# Reviewing a minibinder against the thioesterase PaaI

The binder covers a surface of acyl-coenzyme A thioesterase PaaI made of an extended N-terminal segment, the helix that follows it, and a proline-rich loop near the C-terminus. It is a 73-residue minibinder whose first strand pairs with that N-terminal segment. All structures and outcomes here are computed predictions, plausible but untested by experiment.

Target sequence: MMHAARLNADELANACARVMWDDDQASQRLGMTLDQIAPGTATISMAITPEMTNGHGTCHGGYIFTLADSAFAFACNSYNQRAVAQHCSVTYIAPAFEGDRLTAMASEISRRGRGGIYDIRITNQRGEHVAEFRGHSRTVKGTHLPQPDGES

Starting binder: DDDDDEVEYYAIEGEDATAYFRVTRDNGRVTADALLKYNKDGKKIRKKYKLDFPESEMQDELESFFEKEFLNQ

The predicted pose of the binder on its target:
């Protein structure tokens, strides 16, 4: 039975994430999984494959950055208004190795006007802290779910 | 737009398709902007629609829209 259900804030956030995820080739090609979405938050995880490592089995920091950036993007876009990264910084705390599963947990610190600030903590499967990431977002034109266009 | 109760989002989630609706109410009528998403032959299909109907018929209209377009794929 197909029934039209009103979306609450959590369901809206998840709908936005589904729309974004459908076209997110970068996150999908890296094997990321979208574990949890709520307003202003996102949890995404990724297994570290041999292709992500150097000759010593250590994960290149760019992949860790990409995981954090993906979690940041889903968190800041969870209100339906499109948002982009304006500034990002990362601090690498401990190495990651082939076979690790990294989890990025994005949390909103502030959202005011068009700007947002998010902290993304990356931990491994043992709960060890791998990296910290801070993202500054800026809303832009458009939404993920339907909007009334200006008739073109 | 700060009237907060004039715009609502609805969804119909089927096995092979999903529709999202932005619902605006005015003078006993509903305007719905719809996004229908489904996959066909490995391709992602997304179609946009605008619907208008009496508020009292909203559930029936949204469900009938989805069933019609779902069958047409």
């Amino acid at each position: 039975m197909m029934h039209a259900a009103r979306l609450n804030a959590d369901e809206l956030a998840n709908a936005c994430a589904r729309v974004m995820w459908d076209d997110d080739q970068a996150s999908q090609r890296l094997g990321m999984t979208l574990d949890q979405i709520a307003p202003g938050t996102a949890t995404i995880s990724m297994a570290i494959t041999p292709e992500m490592t150097n000759g010593h089995g250590t994960c290149h920091g760019g992949y860790i950055f990409t995981l954090a950036d993906s979690a940041f993007a889903f968190a800041c876009n969870s209100y339906n208004q499109r948002a982009v990264a304006q500034h990002c910084s990362v601090t690498y705390i401990a190495p990651a190795f082939e076979g690790d599963r990294l989890t990025a947990m994005a949390s909103e610190i502030s959202r005011r006007g068009r700007g947002g600030i998010y902290d993304i903590r990356i931990t491994n499967q043992r709960g060890e802290h791998v990296a910290e990431f801070r993202g500054h977002s800026r809303t832009v034109k458009g939404t993920h779910l339907p909007q009334p266009d200006g008739e073109s | 737009d700060d009237d907060d109760d004039e715009v609502e989002y609805y969804a119909i989630e089927g096995e092979d398709a999903t529709a999202y609706f932005r619902v605006t109410r005015d003078n006993g009528r509903v305007t719905a902007d719809a996004l229908l998403k489904y996959n066909k032959d490995g391709k992602k299909i997304r179609k946009k629609y605008k619907l208008d109907f009496p508020e009292s018929e909203m559930q029936d209209e949204l469900e009938s829209f989805f069933e019609k377009e779902f069958l047409n794929q």

Each round changes the incumbent, the best design so far, and is judged against it.

## The sheet face and its margins

Round 1 swaps binder Asp2 to Met and Asp33 to Tyr. Asp2, in a loop, has no lasting target contact, while Asp33 on strand 3 lies against target Gln147 and Pro148. The predicted binding call is a gain, and both swaps carry forward. Met2 stays clear of the target and Tyr33 keeps the same partners, although binder Tyr9 loses a hydrogen bond to the target's Pro146 backbone. An aromatic ring plausibly suits proline better than a carboxylate does, but neither swap can be credited alone.

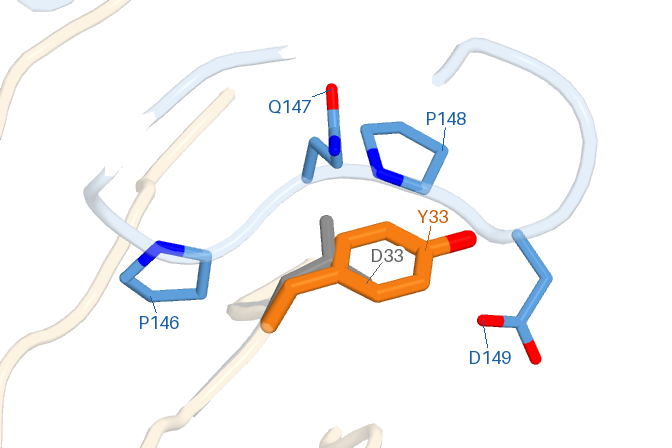
Asp33 to Tyr beside target Pro146 to Asp149, with the old side chain gray, the new one orange and target residues blue. These views use one predicted model apiece and draw its polar contacts as dashes; some don't hold up in repeat predictions, and the text doesn't count them.

Round 2 swaps Ile12 to Phe on strand 1, where the isoleucine rests on target Met2 and Ala4. Predicted binding weakens sharply. Phe12 keeps both partners and reaches His3 too, so lost contacts are not the explanation. The ring may be too bulky here.

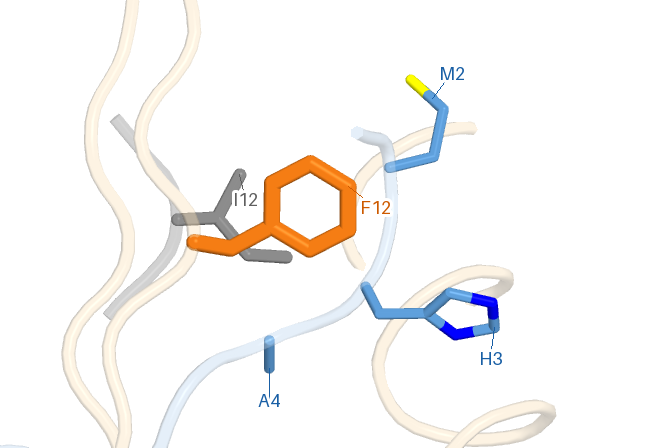
Ile12 to Phe, with target Met2, His3 and Ala4.

In round 3, Lys37 to Tyr replaces a strand 3 residue that forms a salt bridge with target Asp22. The variant is predicted to perform worse than the incumbent. Tyr37 hydrogen-bonds to Asp22 and touches Arg18, but binder Tyr20 slips off target Val19 and Pro146. A neutral hydrogen bond seems a poor trade for the charge pair.

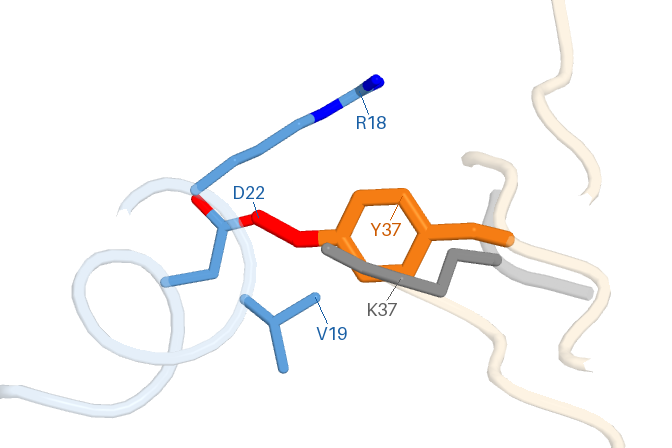
Lys37 to Tyr, with target Arg18, Val19 and Asp22.

Round 4 swaps Tyr33, which lies on target Gln147 and Pro148, to Leu. The computed call is a loss. Leu33 meets the same residues, but binder Tyr20 again leaves Val19 and Pro146. This suggests that a flat ring serves the proline-rich loop better than a branched hydrophobic side chain.

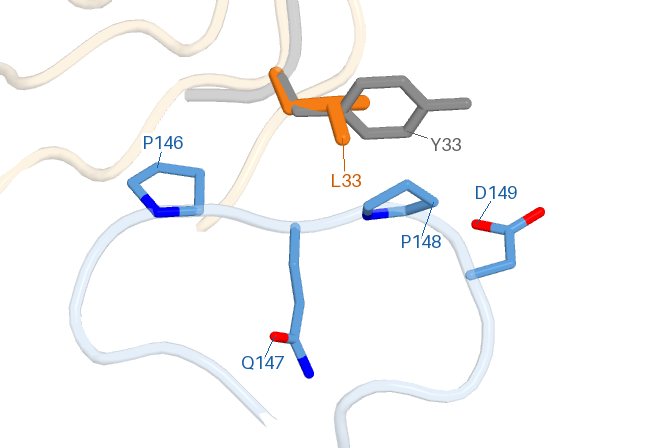
Tyr33 to Leu, with target Pro146 to Asp149.

Round 5 makes two swaps on strand 4, Lys44 to Gln and Arg46 to Ile. The lysine hydrogen-bonds to the backbone of target Asp22, and the arginine forms a salt bridge with Asp23. Modelled binding weakens. Gln44 still touches Asp22 without the hydrogen bond, and Ile46 makes no lasting contact. Removing positive charge beside this acidic patch is the likely cost, though the two effects cannot be separated.

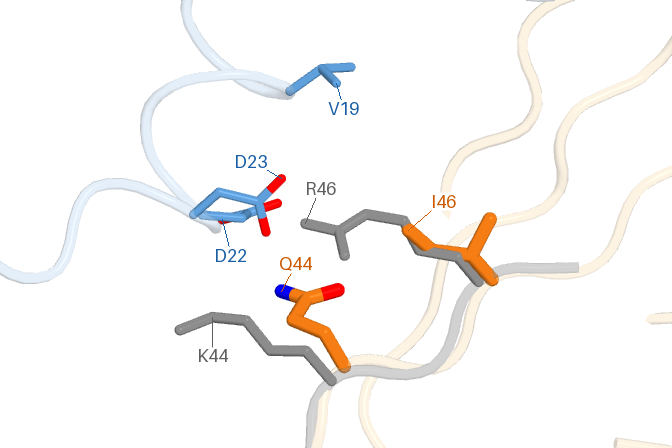
Lys44 to Gln and Arg46 to Ile, with target Val19, Asp22 and Asp23.

## The paired strand and its neighbors

Round 6 swaps Tyr10 to Trp on strand 1, where the tyrosine covers target Ala4, Ala5 and Arg6. The variant is predicted to outperform the incumbent and takes its place. Trp10 covers the same residues, and binder Glu63 now touches target Ala4 and hydrogen-bonds to its backbone. The broader indole probably shields the small alanines and the arginine's aliphatic stem more fully.

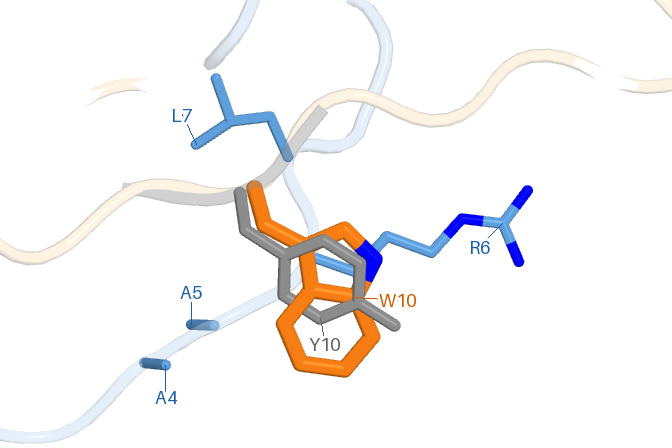
Tyr10 to Trp, with target Ala4 to Leu7.

Round 7 combines Tyr20 to Phe with Lys48 to Leu. Tyr20, on strand 2, spans target Ala15, Val19, Leu145 and Pro146, while Lys48 on strand 4 has no lasting partner. The predicted call is a large loss. Phe20 no longer reaches Pro146, which Leu48 only grazes. The missing hydroxyl may matter, but the leucine could equally be responsible.

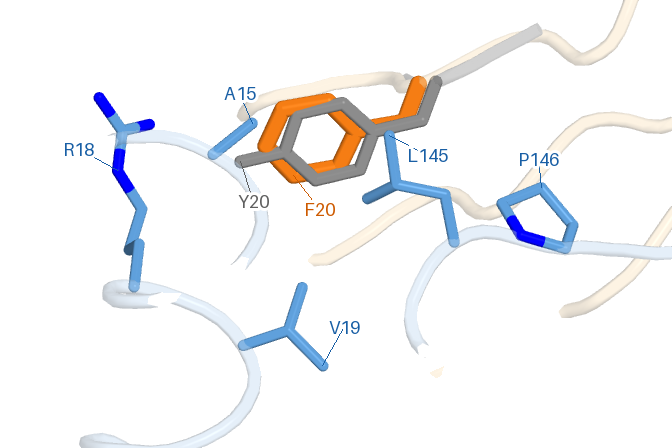
Tyr20 to Phe, with target Ala15, Arg18, Val19, Leu145 and Pro146.

In round 8, Ala11 to Val alters a strand 1 residue that pairs backbone to backbone with target Ala5 and touches Leu7. Binding is expected to weaken. Val11 preserves both interactions, so the contacts leave the result unexplained. Valine usually suits strands, but there may be little room for its branches here.

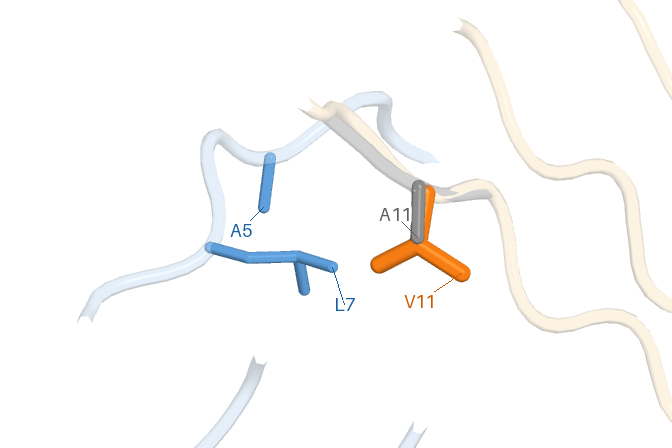
Ala11 to Val, with target Ala5 and Leu7.

Round 9 swaps Tyr9 to Asp and Ile12 to Gln, both on strand 1. Tyr9 pairs with the backbone of target Leu7, nestles among Leu7, Leu12 and Leu145, and hydrogen-bonds to Asn80; Ile12 rests on target Met2 and Ala4. The variant is predicted to perform far worse than the incumbent. Asp9 keeps its hydrogen bonds but stops packing against Leu7 and Leu145, while Gln12 adds a bond to the Met2 backbone. A charge among leucines is the likeliest problem, though Gln12 may contribute.

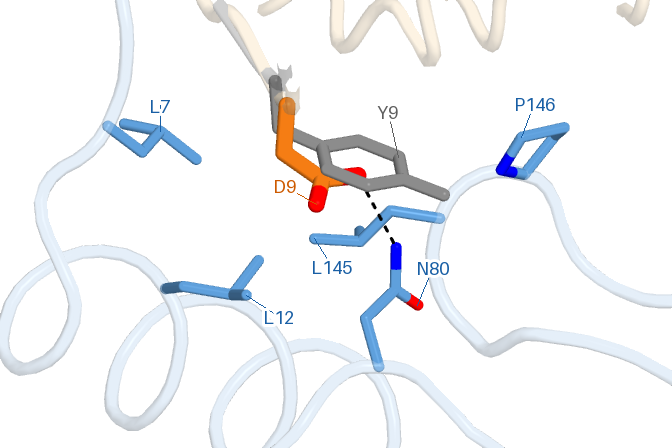
Tyr9 to Asp, with target Leu7, Leu12, Asn80, Leu145 and Pro146.

Round 10 swaps Glu13 to Lys and Arg22 to Lys. Glu13, on strand 1, forms a salt bridge with target Arg18, and Arg22 on strand 2 lies against Pro146 and Pro148. The computed call is a heavy loss. Lys13 merely brushes target Met2, whereas Lys22 keeps both prolines and adds Gln147. Reversing the charge opposite Arg18 is a plausible cause, although that swap is not tested alone.

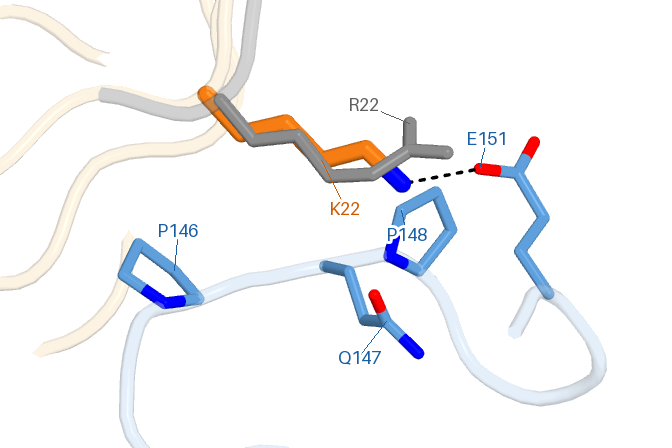
Arg22 to Lys, with target Pro146, Gln147, Pro148 and Glu151.

## The binder helix and the target's N-terminal segment

Round 11 swaps Phe66 to Tyr on the binder helix, where the ring touches target Met2. Predicted binding holds steady, and the incumbent stays. Tyr66 makes the same contact, so the added hydroxyl appears to matter little.

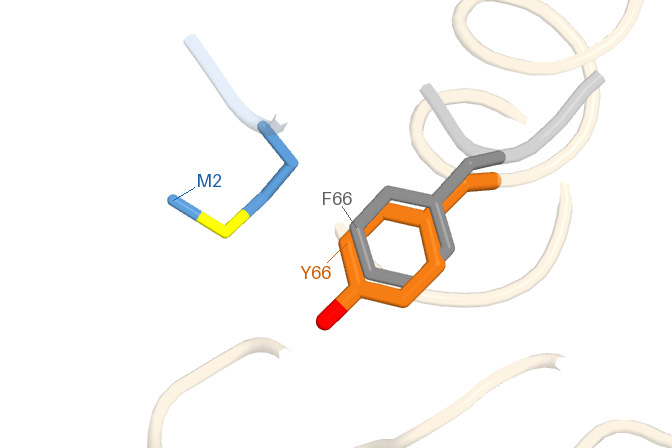
Phe66 to Tyr, with target Met2.

Round 12 swaps Trp10, the strand 1 residue over target Ala4, Ala5 and Arg6, to Asp. The variant is predicted to fall far below the incumbent. Asp10 no longer reaches Ala4, and binder Glu8 loses its salt bridge with Arg6. Although an acid might seem a natural partner for arginine, the ordering of Trp, then Tyr, then Asp suggests that broad coverage counts for more.

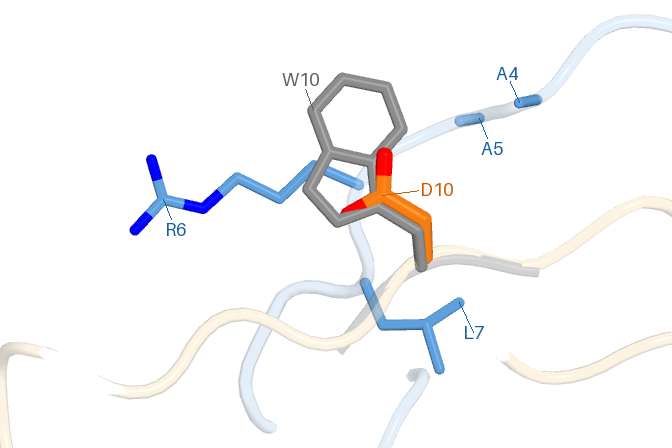
Trp10 to Asp, with target Ala4 to Leu7.

In round 13, Gln59 to Val changes a helix residue that hydrogen-bonds to target His3 and the Ala4 backbone. The predicted call is no change, so the incumbent remains. Val59 has no lasting target contact, and binder Glu63 also loses its bond to His3. These bonds probably contribute little, perhaps because water can replace them.

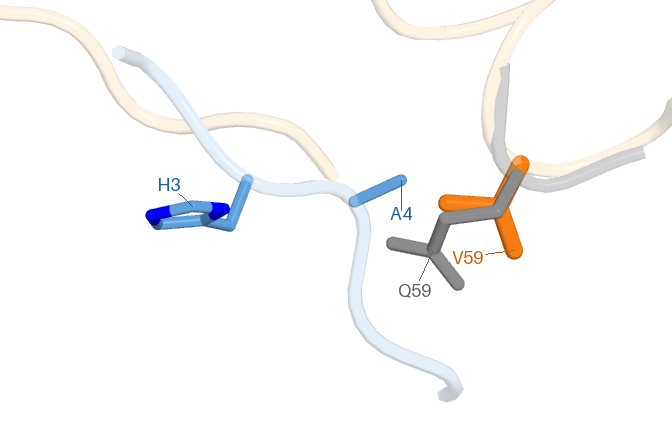
Gln59 to Val, with target His3 and Ala4.

Round 14 swaps Glu63 to Asp on the helix. The glutamate touches target His3 and Ala4, hydrogen-bonding to the histidine and to the alanine's backbone. Modelled binding holds steady, and Glu63 is retained. Asp63 keeps both bonds while no longer packing against Ala4, so the shorter acid seems sufficient.

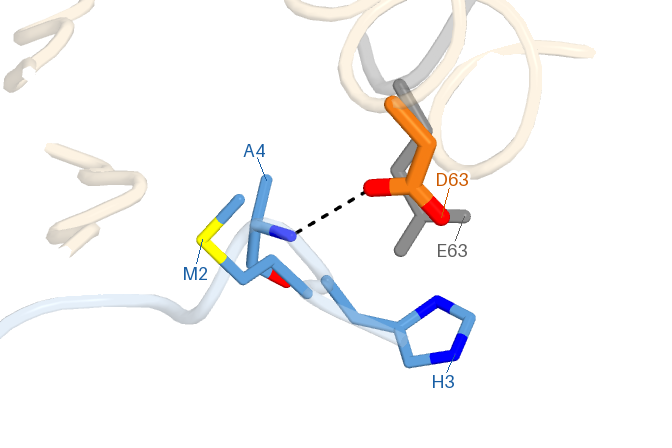
Glu63 to Asp, with target Met2, His3 and Ala4.

Round 15 pairs Leu35 to Ile with Glu63 to Leu. Leu35, on strand 3, rests on target Pro146, and Glu63 bonds to His3 and Ala4. The variant is predicted to perform worse than the incumbent. Ile35 still meets Pro146, while Leu63 gives up the hydrogen bonds and touches target Met2 instead. Either the lost polar contacts or the altered shape against the proline could account for this.

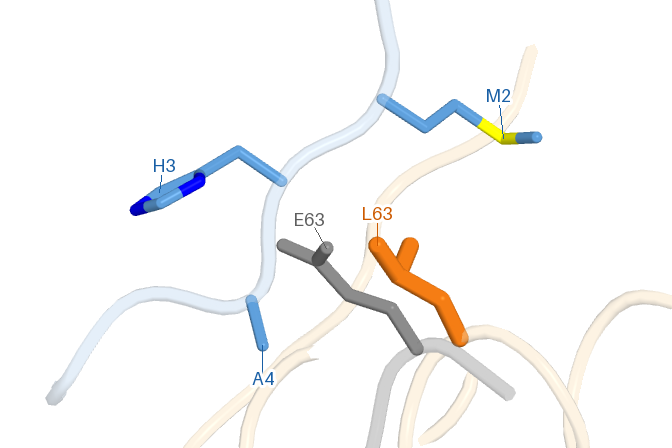
Glu63 to Leu, with target Met2, His3 and Ala4.

Round 16 swaps Tyr9 to His and Phe66 to Leu. Tyr9 sits among target Leu7, Leu12 and Leu145 and bonds to Asn80, while Phe66 touches target Met2. The computed call is a large loss. His9 keeps the backbone pairing but reaches neither Leu145 nor Asn80, and Leu66 stays on Met2. As in round 9, a shorter residue at position 9 loses Leu145, which hints at a shared cause, though both rounds include a second swap.

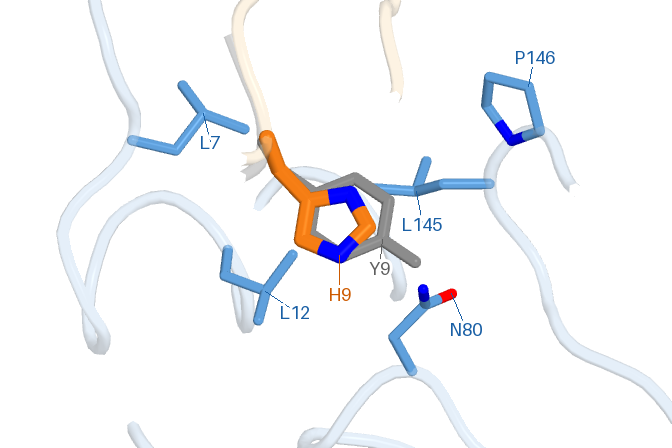
Tyr9 to His, with target Leu7, Leu12, Asn80, Leu145 and Pro146.

## What this surface asks of a binder

The best design overall comes from round 6 and carries Asp2 to Met, Tyr10 to Trp and Asp33 to Tyr. It is predicted to bind far better than the starting design, with a confidently modelled interface.

Final binder: DMDDDEVEYWAIEGEDATAYFRVTRDNGRVTAYALLKYNKDGKKIRKKYKLDFPESEMQDELESFFEKEFLNQ

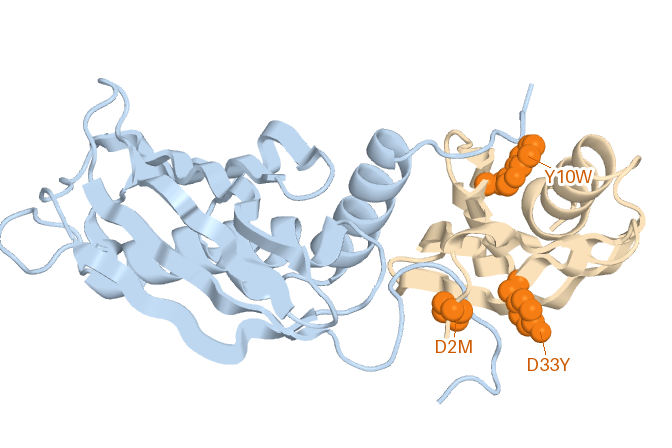
The final complex, with the target pale blue, the binder pale orange and side chains that differ from the start as orange spheres.

The predictions favor a binder strand that pairs with target Ala5 and Leu7, carrying a broad aromatic at position 10, a small residue at 11 and isoleucine rather than phenylalanine at 12. They also favor Tyr33 over leucine against the proline-rich loop. Paired swaps suggest, less directly, keeping Tyr9 among the target's leucines and Tyr20 between its helix and loop.

Around the edges, the predictions favor complementary charge: binder Lys37 and probably Lys44 and Arg46 toward target Asp22 and Asp23, and probably Glu13 toward Arg18. The binder helix looks more forgiving, tolerating Val59, Asp63 or Tyr66 individually. The changes to avoid are extra bulk at 11 or 12, short polar residues at 10 and probably 9, and loss of positive charge beside the target's aspartates.